The target is a bacterial DUF2281 domain-containing protein.

Target sequence: MTNFHHGKITLEVPDELSEQLLRIGDRLPDLLALSLQQPLLPTKIYHDILDFLTSKPTPEQIIAFRPTAQMQERLNTLLIKSETGELTGTEKQELDEYERIEHLIIMLKAGSLPYLER

Starting binder sequence: MTERERQRVAIRALQELLRRSSRRNEFDEEEVAEAFRAAQAAGLTPSRIALHAQLVLWDLGDIKLDFLFNRVWLKQLVAGGQMTQEEYEALQ

A model of the two together, with the target as the first chain:
């Protein structure tokens, strides 16, 4: 049996983002913990995502959120290596982490769409 | 044709479809879904397909197309059992 220990942090977020985070519900702590406890990507990426979410972004800003140019270039390199069979085991794990982040971003964007199309 | 070659062909078709859709401002959700399913049939996971698509979508900056692709992606996760219908509806 896994004992659950937890702390509490409080973040101020726009009401629209708060509703989106509530829709993710109890899965948010697990997603964050998985991403933060043993990251293969630089910790700065996770901090950039958290800084963005706490900056009170509008639905338009959430929808337009994208990785930095440096992250985009690294992703492109990994995808090319995947297409040519040149990924190392570590690079495959790194690409898997990008996949997990993309999953989170798509879900956040999906929750923002109703507010824009009104 | 090898597995990698089939995957590359499917990805290029999806990427070209996205570029063409944005250039013409013509969005056909079913056509995008068909290209998505072809990539899955070639052996790509939904998340890997999304990464390939996002490289193009980031360049295009077309918000409506980005959301159309995201809806296709979510619907295909539901169809494949990787997301429940309740989870999908919570995002709507």
């Amino acid at each position: 049996m896994t004992n659950f220990h937890h702390g509490k942090i409080t973040l101020e977020v726009p009401d629209e983002l708060s509703e989106q985070l509530l829709r993710i519900g109890d899965r948010l702590p697990d997603l964050l913990a998985l991403s933060l406890q043993q990251p293969l990507l630089p910790t700065k990426i996770y901090h950039d995502i958290l800084d963005f979410l706490t900056s009170k972004p509008t639905p338009e800003q959430i929808i337009a959120f994208r990785p930095t140019a440096q992250m985009q270039e690294r992703l492109n390199t990994l995808l090319i290596k995947s297409e040519t069979g040149e990924l190392t085991g570590t690079e495959k794990q790194e690409l898997d982490e990008y996949e997990r982040i993309e999953h989170l971003i798509i879900m956040l964007k999906a929750g923002s769409l109703p507010y824009l199309e009104r | 044709m090898t597995e990698r070659e089939r995957q590359r062909v499917a990805i290029r078709a999806l990427q070209e479809l996205l570029r063409r859709s944005s250039r013409r401002n013509e969005f056909d959700e079913e056509e995008v879904a068909e290209a998505f399913r072809a990539a899955q049939a070639a052996g790509l996971t939904p998340s890997r397909i999304a990464l390939h698509a996002q490289l193009v979508l980031w360049d295009l900056g077309d918000i409506k197309l980005d959301f159309l692709f995201n809806r296709v992606w979510l619907k295909q996760l539901v169809a494949g059992g990787q997301m429940t219908q309740e989870e999908y509806e919570a995002l709507q």

All structures and binding outcomes described here are computed, not measured.

The first design makes two replacements in the starting binder, Arg48Lys and His52Gln, and its predicted affinity declines sharply. In the parent, meaning the best design so far, both residues lie on helix 3. Arg48 forms a salt bridge with target Glu99, hydrogen-bonds to Ser82 and rests against Leu95, while binder His52 lies against target Leu79 and Glu83. The variant cannot be placed reliably on the target. Lysine keeps the charge but lacks arginine's broad hydrogen-bonding group, which may matter, although either replacement could be responsible. Neither is kept.

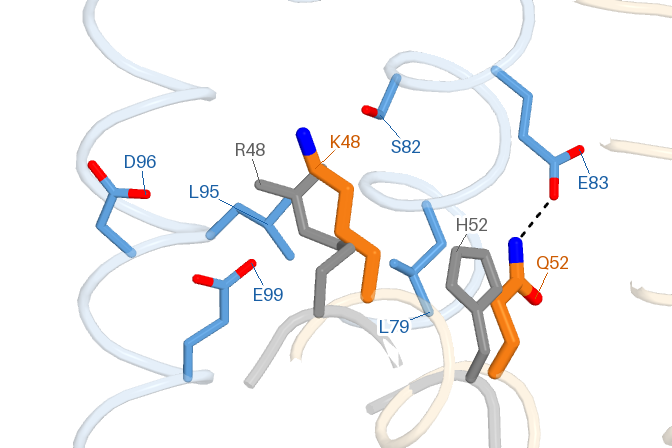
Arg48Lys and His52Gln, with old side chains in gray, new ones in orange, and target residues including Leu79, Ser82, Glu83 and Glu99 in blue. These views use one predicted model apiece and draw its polar contacts as dashes; a bond that most other predictions lack is treated as absent in the text.

With Ala50His and His52Gly together, the binder's modelled grip on the target is looser than before. Ala50 only grazes target Glu102 and Ile106, whereas histidine lies against both and hydrogen-bonds to the glutamate. Glycine at binder position 52, however, gives up target Glu83 and hardly reaches Leu79. Binder Arg8 also loses its hydrogen bond to the target backbone, and binder Leu51 loses contact with target Glu99 and Glu102. These losses plausibly outweigh the gain, and the parent stays.

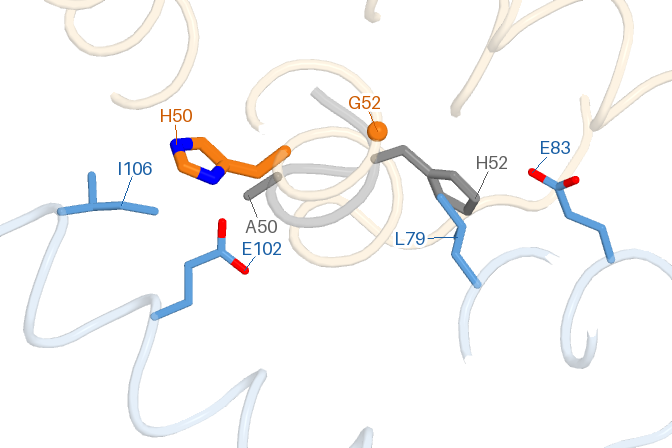
Ala50His and His52Gly beside target Leu79, Glu83, Glu102 and Ile106.

Taken on its own, Ala90Glu appears binding-neutral in the prediction. Neither alanine nor glutamate makes a lasting contact with the target from this position on helix 5, so the added charge presumably has little to act on. The replacement is not carried forward.

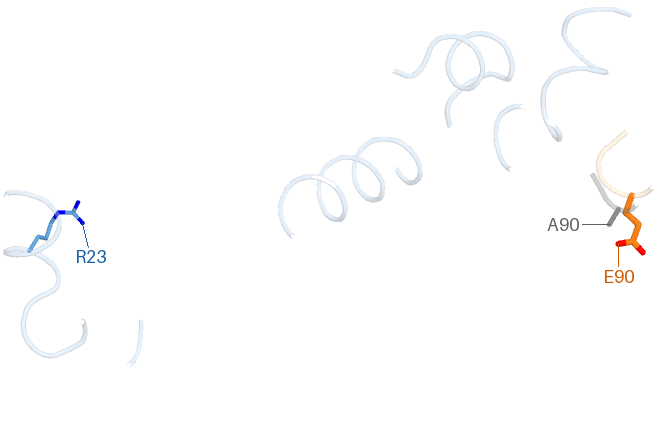
Ala90Glu, shown with target Arg23.

Modelling Leu51Lys suggests much poorer binding to the target. In the parent, Leu51 extends from helix 3 into a patch formed by target Leu75, Leu79 and Tyr98, with Glu99 and Glu102 alongside. Those glutamates might seem to invite a lysine, but no dependable bound structure emerges. A likely reason is that the site is largely hydrophobic, and stripping water from a charged group to bury it there is costly. Leucine stays.

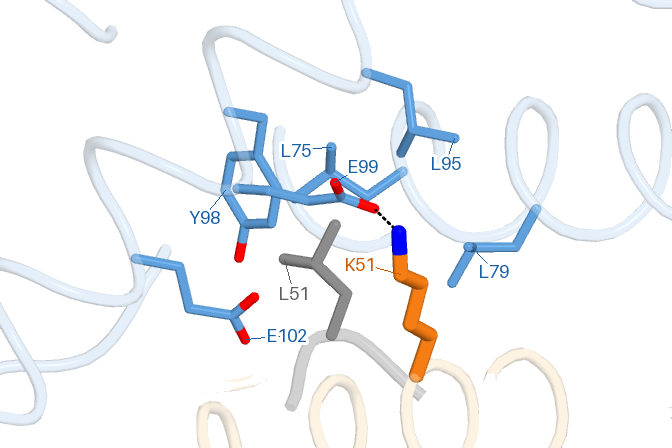
Leu51Lys among target Leu75, Leu79, Leu95, Tyr98, Glu99 and Glu102.

Per the model, Leu55Ala probably lowers affinity for the target. Leu55 sits one helical turn beyond binder Leu51 and covers target Leu75, Asn76 and Leu79. Alanine only brushes the latter two, which suggests that the missing hydrophobic bulk is the problem. A salt bridge appears between binder Asp66 and target Arg66 but seemingly does not compensate, and the parent is retained.

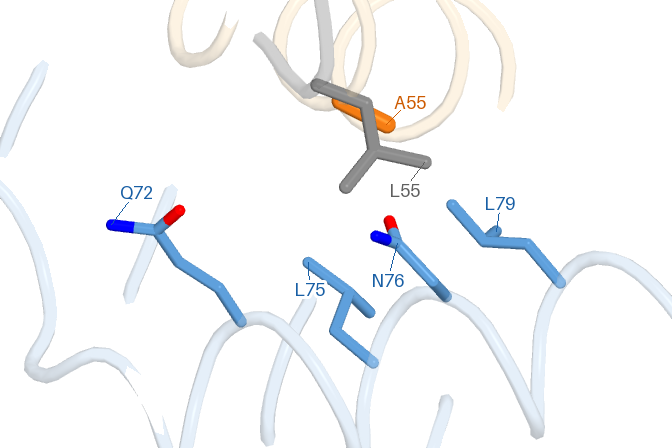
Leu55Ala facing target Gln72, Leu75, Asn76 and Leu79.

For the design combining Leu51Glu and Asp66Gly, computed affinity falls steeply. The first replacement introduces a charge where leucine meets target Leu75, Leu79 and Tyr98. The second removes a salt bridge to target Lys109 and puts a flexible glycine in helix 4. With no trustworthy model of the complex, the new contacts are unknown. The result agrees with Leu51Lys in suggesting that position 51 tolerates charge poorly, but the share due to Asp66Gly cannot be separated. Both are dropped.

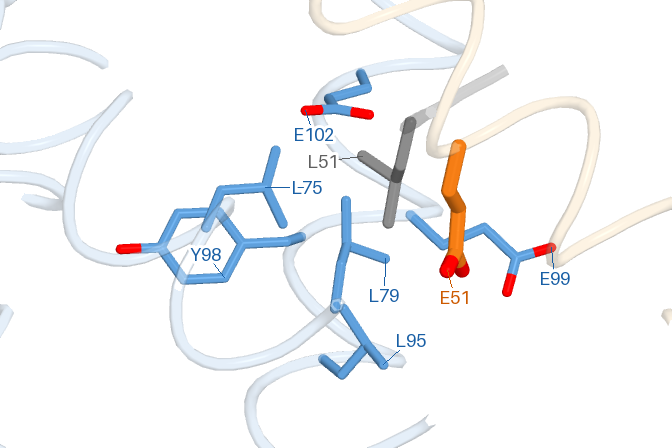
Leu51Glu with target residues including Leu75, Leu79, Tyr98 and Glu102.

The His52Glu design is expected to hold the target more loosely than the parent does. Histidine lies against target Leu79 and Glu83, so a glutamate in the same place would put negative charge beside both a hydrophobic side chain and another acid. Repulsion is a reasonable inference, though the variant's binding position is too uncertain to show it. Histidine remains.

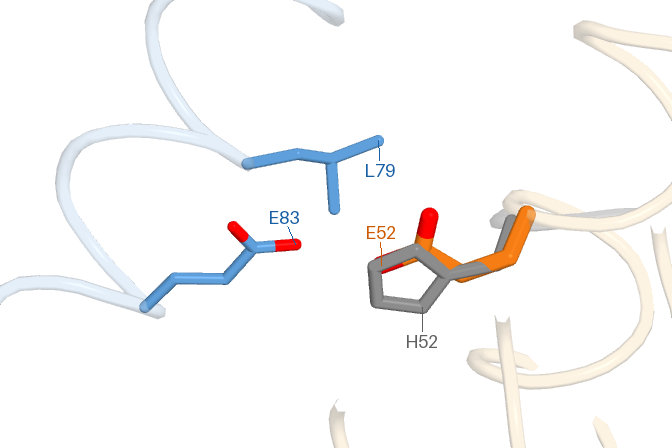
His52Glu next to target Leu79 and Glu83.

By itself, Trp73Tyr appears to favor binding strongly in the calculation. On helix 4, tryptophan leans on target His103 and Ile106. Tyrosine preserves the Ile106 contact and forms a hydrogen bond to His103, while binder Ser47 gains a hydrogen bond to target Glu99. A smaller ring tipped with a hydroxyl seems well matched to a spot where a hydrophobic residue adjoins a polar one. This design becomes the parent.

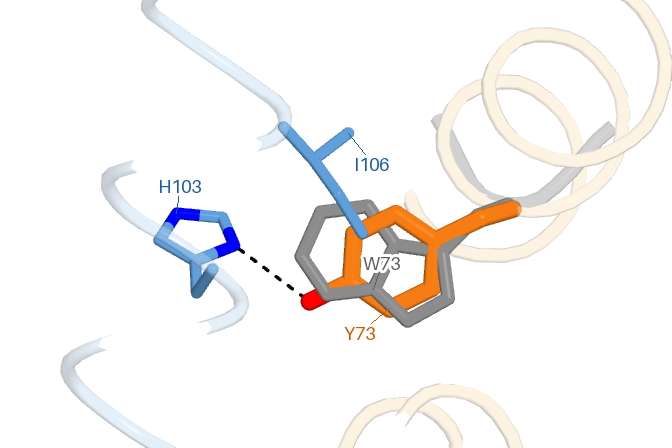
Trp73Tyr against target His103 and Ile106.

Evaluating Phe67Tyr on the new parent suggests essentially unchanged binding in the model. Both rings reach from helix 4 to target Leu113. Here the hydroxyl finds no hydrogen-bond partner on the target, which may be why it adds nothing. Phenylalanine is retained.

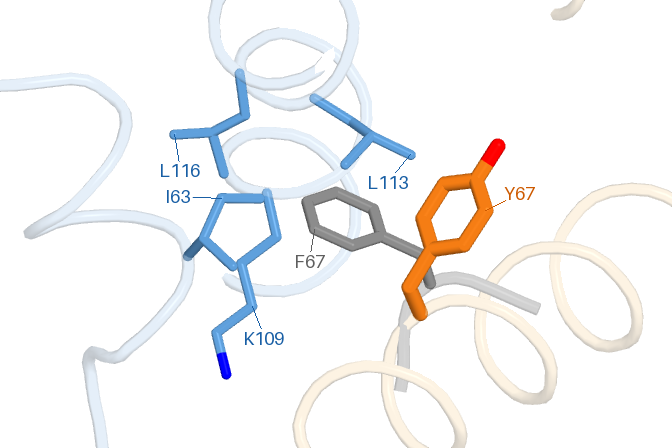
Phe67Tyr with target Ile63, Lys109, Leu113 and Leu116.

According to the model, Arg48Trp probably lowers affinity a great deal. In this parent, Arg48 forms salt bridges with target Asp96 and Glu99 and a hydrogen bond to Ser82. Tryptophan lies against target Leu79, Ser82, Leu95 and Glu99 but makes none of those polar links. Contacts from binder Arg4 to target Gly85 and from binder His52 to target Glu83 also disappear. Filling the space is apparently no substitute for matching its charge and hydrogen bonding, so arginine stays.

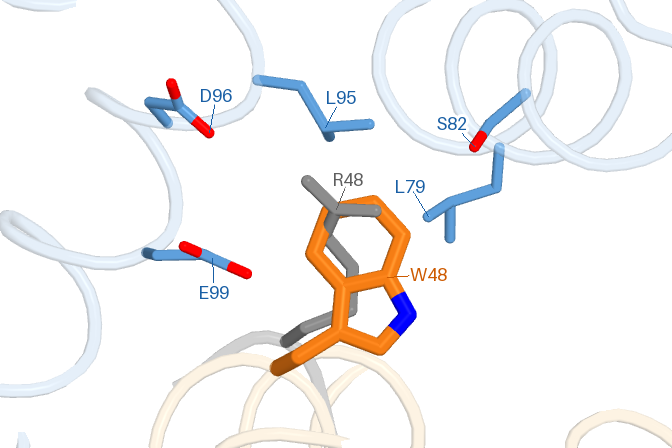
Arg48Trp among target Leu79, Ser82, Leu95, Asp96 and Glu99.

For the Leu74Asp design, predicted affinity drops markedly. Leu74 adjoins Tyr73 on helix 4 and shares its contact with target Ile106. With aspartate, the calculation settles on no convincing complex. A short, charged side chain is probably a poor cover for isoleucine, and aspartate's low helix propensity may add to the cost. The parent is unchanged.

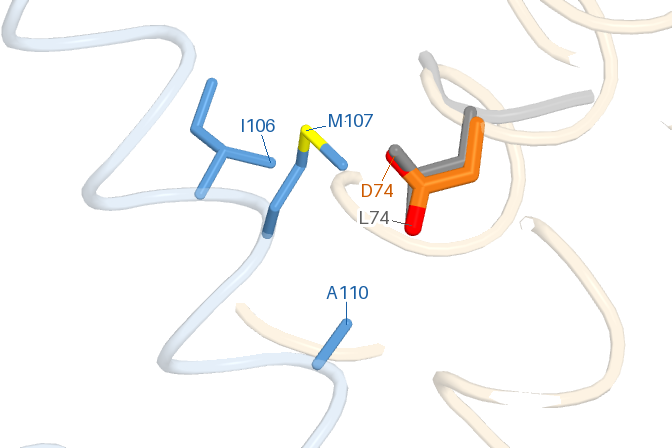
Leu74Asp near target Ile106, Met107 and Ala110.

The His52Val design's computed grip is about as tight as before. Valine keeps the contact with target Leu79 but not the one with Glu83, and binder Arg48 loses its salt bridge to target Asp96. Read alongside the glycine and glutamate designs, this suggests that position 52 mainly needs to cover Leu79 without bringing in negative charge. Valine offers no clear advantage and is not adopted.

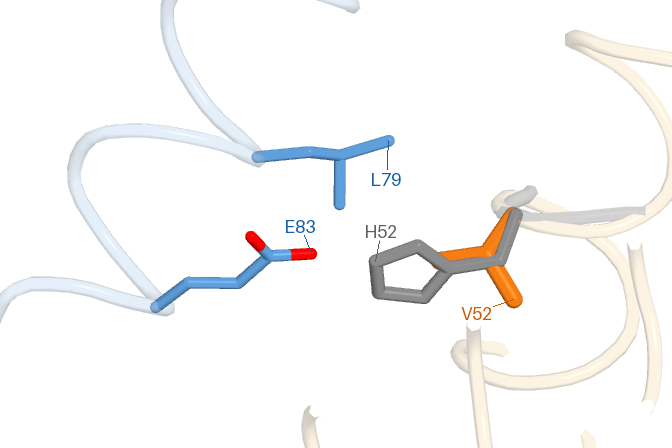
His52Val beside target Leu79 and Glu83.

In isolation, Arg4Asn appears neutral for predicted binding. From helix 1, Arg4 hydrogen-bonds to the backbone of target Ser82 and touches Gly85, whereas asparagine merely skims Glu83. The salt bridge from binder Arg48 to target Asp96 and the backbone hydrogen bond from binder Trp58 to target Arg66 are also lost. These interactions seem to contribute little, a reminder that a visible contact need not be an important one. The parent stands.

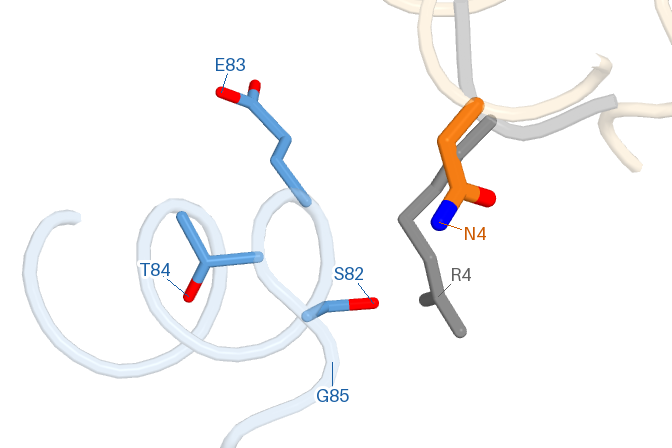
Arg4Asn with target Ser82, Glu83, Thr84 and Gly85.

Modelling the binder replacements Gln54Ala and Ile63Asn together suggests better binding. On helix 3, alanine gives up glutamine's hydrogen bond to target Glu102 and scarcely meets that residue. On helix 4, binder Ile63 touches the target's own Ile63. Asparagine keeps that contact, adds target Ala64 and hydrogen-bonds to target Arg66, which loses its bond to the backbone of binder Trp58. Elsewhere, binder Leu51, Phe67 and Glu87 gain contacts with target Leu95, Ala110 and Arg27, respectively, while binder Arg4 leaves target Gly85. A polar partner for Arg66 or a subtle reseating of the binder could explain the gain, but neither replacement can be credited alone. Both pass into the new parent.

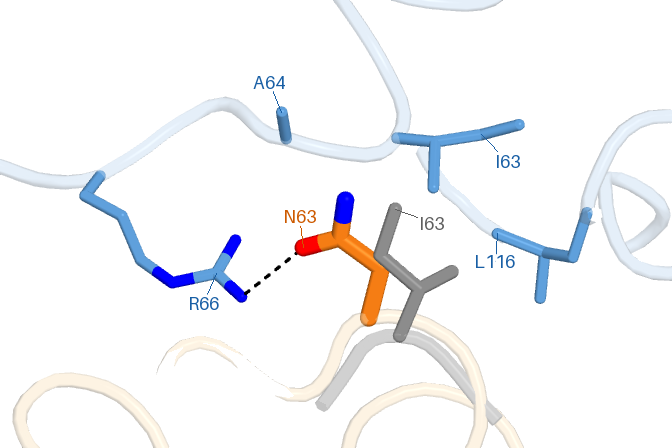
Binder Ile63Asn, with the old binder laid onto the new pose, near target Ile63, Ala64, Arg66 and Leu116.

The model indicates that Arg48Met probably weakens affinity severely. Methionine is long and flexible like arginine, but it cannot form the salt bridges to target Asp96 and Glu99 and is a poor hydrogen-bond partner for Ser82. No reliable bound arrangement is found. As with tryptophan, losing arginine's charged end is the likely cause, and the replacement is discarded.

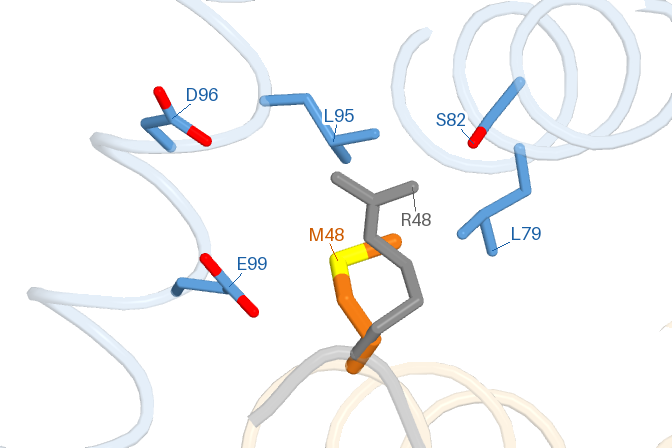
Arg48Met with target Leu79, Ser82, Leu95, Asp96 and Glu99.

For the Phe67Gln design, predicted affinity improves. In the current parent, phenylalanine touches target Ala110, Leu113 and Leu116, and glutamine retains only Leu113. Binder Glu87 also loses its salt bridge to target Arg27, and binder Ala90 parts from target Arg23. The contacts do not explain the gain, though they suggest that an aromatic ring is unnecessary here. This design becomes the parent.

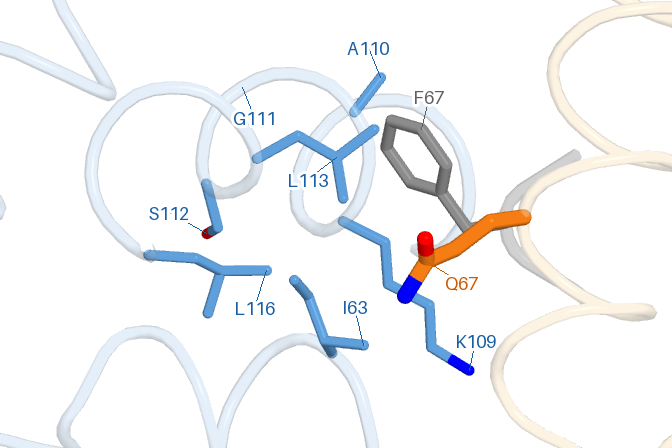
Phe67Gln with target residues including Ala110, Leu113 and Leu116.

The Gly61Gln design's modelled hold on the target is neither noticeably tighter nor looser. Position 61 lies in the loop between helices 3 and 4, where glycine and glutamine alike make only glancing contact with target Arg66. The longer side chain seems to find nothing useful to do, and glycine is kept.

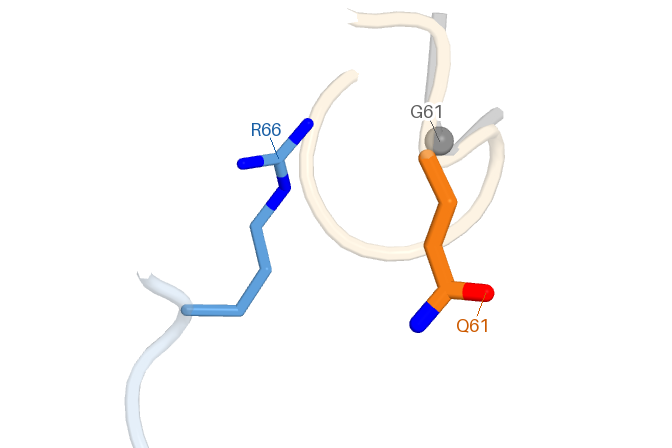
Gly61Gln near target Arg66.

Taken alone, Arg4Lys appears to leave computed binding about where it was. Arg4 in this parent only skirts the target stretch from Ser82 to Gly85, while lysine hydrogen-bonds to the Ser82 backbone. Gaining this bond matters as little as losing it did with asparagine, perhaps because water competes well for exposed polar groups. Lysine is not carried forward.

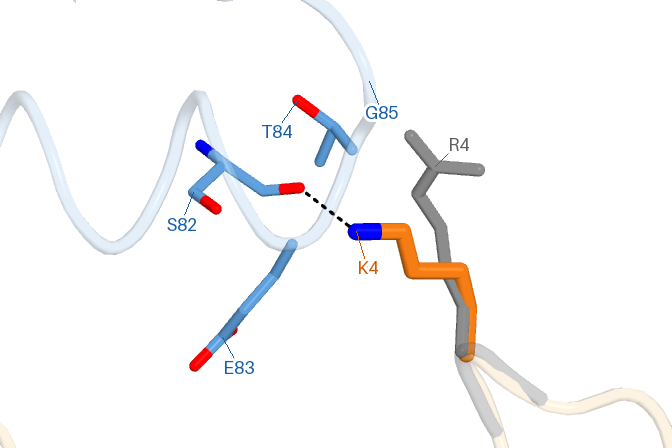
Arg4Lys alongside target Ser82, Glu83, Thr84 and Gly85.

The calculation for His52Tyr suggests roughly unchanged binding. Tyrosine keeps histidine's contacts with target Leu79 and Glu83 and adds a hydrogen bond to the latter. Binder Asp66 gains a salt bridge to target Arg66, while binder Arg48 loses the one to target Asp96. These shifts may offset each other, and the result again fits the idea that covering Leu79 is this position's main role. The parent is retained.

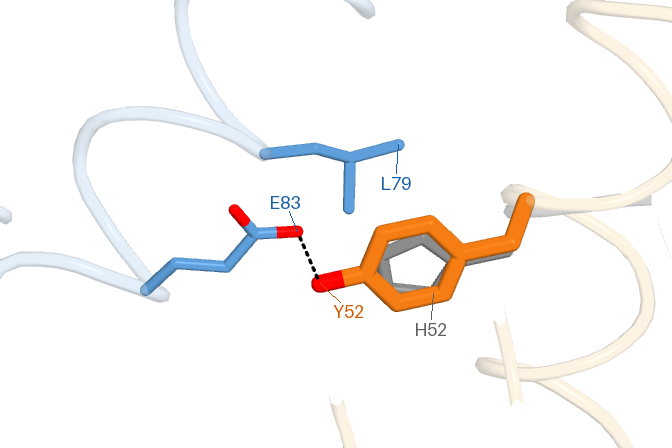
His52Tyr against target Leu79 and Glu83.

The best design overall carries Gln54Ala, Ile63Asn, Phe67Gln and Trp73Tyr. It is predicted to bind far better than the starting binder, and its interface is modelled with confidence.

Final binder sequence: MTERERQRVAIRALQELLRRSSRRNEFDEEEVAEAFRAAQAAGLTPSRIALHAALVLWDLGDNKLDQLFNRVYLKQLVAGGQMTQEEYEALQ

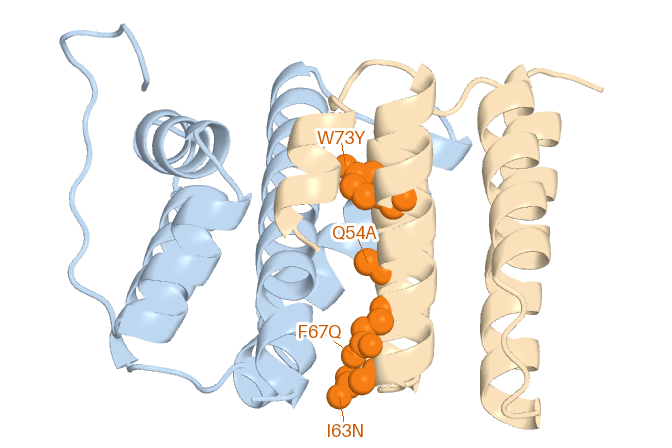
The whole final complex, with the target in pale blue, the binder in pale orange and the side chains that differ from the start as orange spheres.

Against this target, the predictions favor a binder whose helix 3 combines hydrophobic coverage with a well-placed positive charge. Leucines at binder positions 51 and 55 cover target Leu75 and Leu79, and arginine at 48 engages target Ser82, Asp96 and Glu99. Position 52 accepts histidine, valine or tyrosine, all of which reach target Leu79. Binder Trp58 extends this surface toward target Pro67 and Gln72, although no design tests its importance.

On helix 4, the predictions favor tyrosine at 73 to hydrogen-bond with target His103, and leucine at 74 to cover target Ile106. They prefer glutamine to phenylalanine at 67, and support alanine at 54 with asparagine at 63 as a pair. Binder positions 4, 61 and 90 are indifferent to the replacements tried. The changes they advise against are putting charge at 51, placing an acid at 52 or 74, shrinking Leu55 to alanine, and trading Arg48 for an uncharged side chain.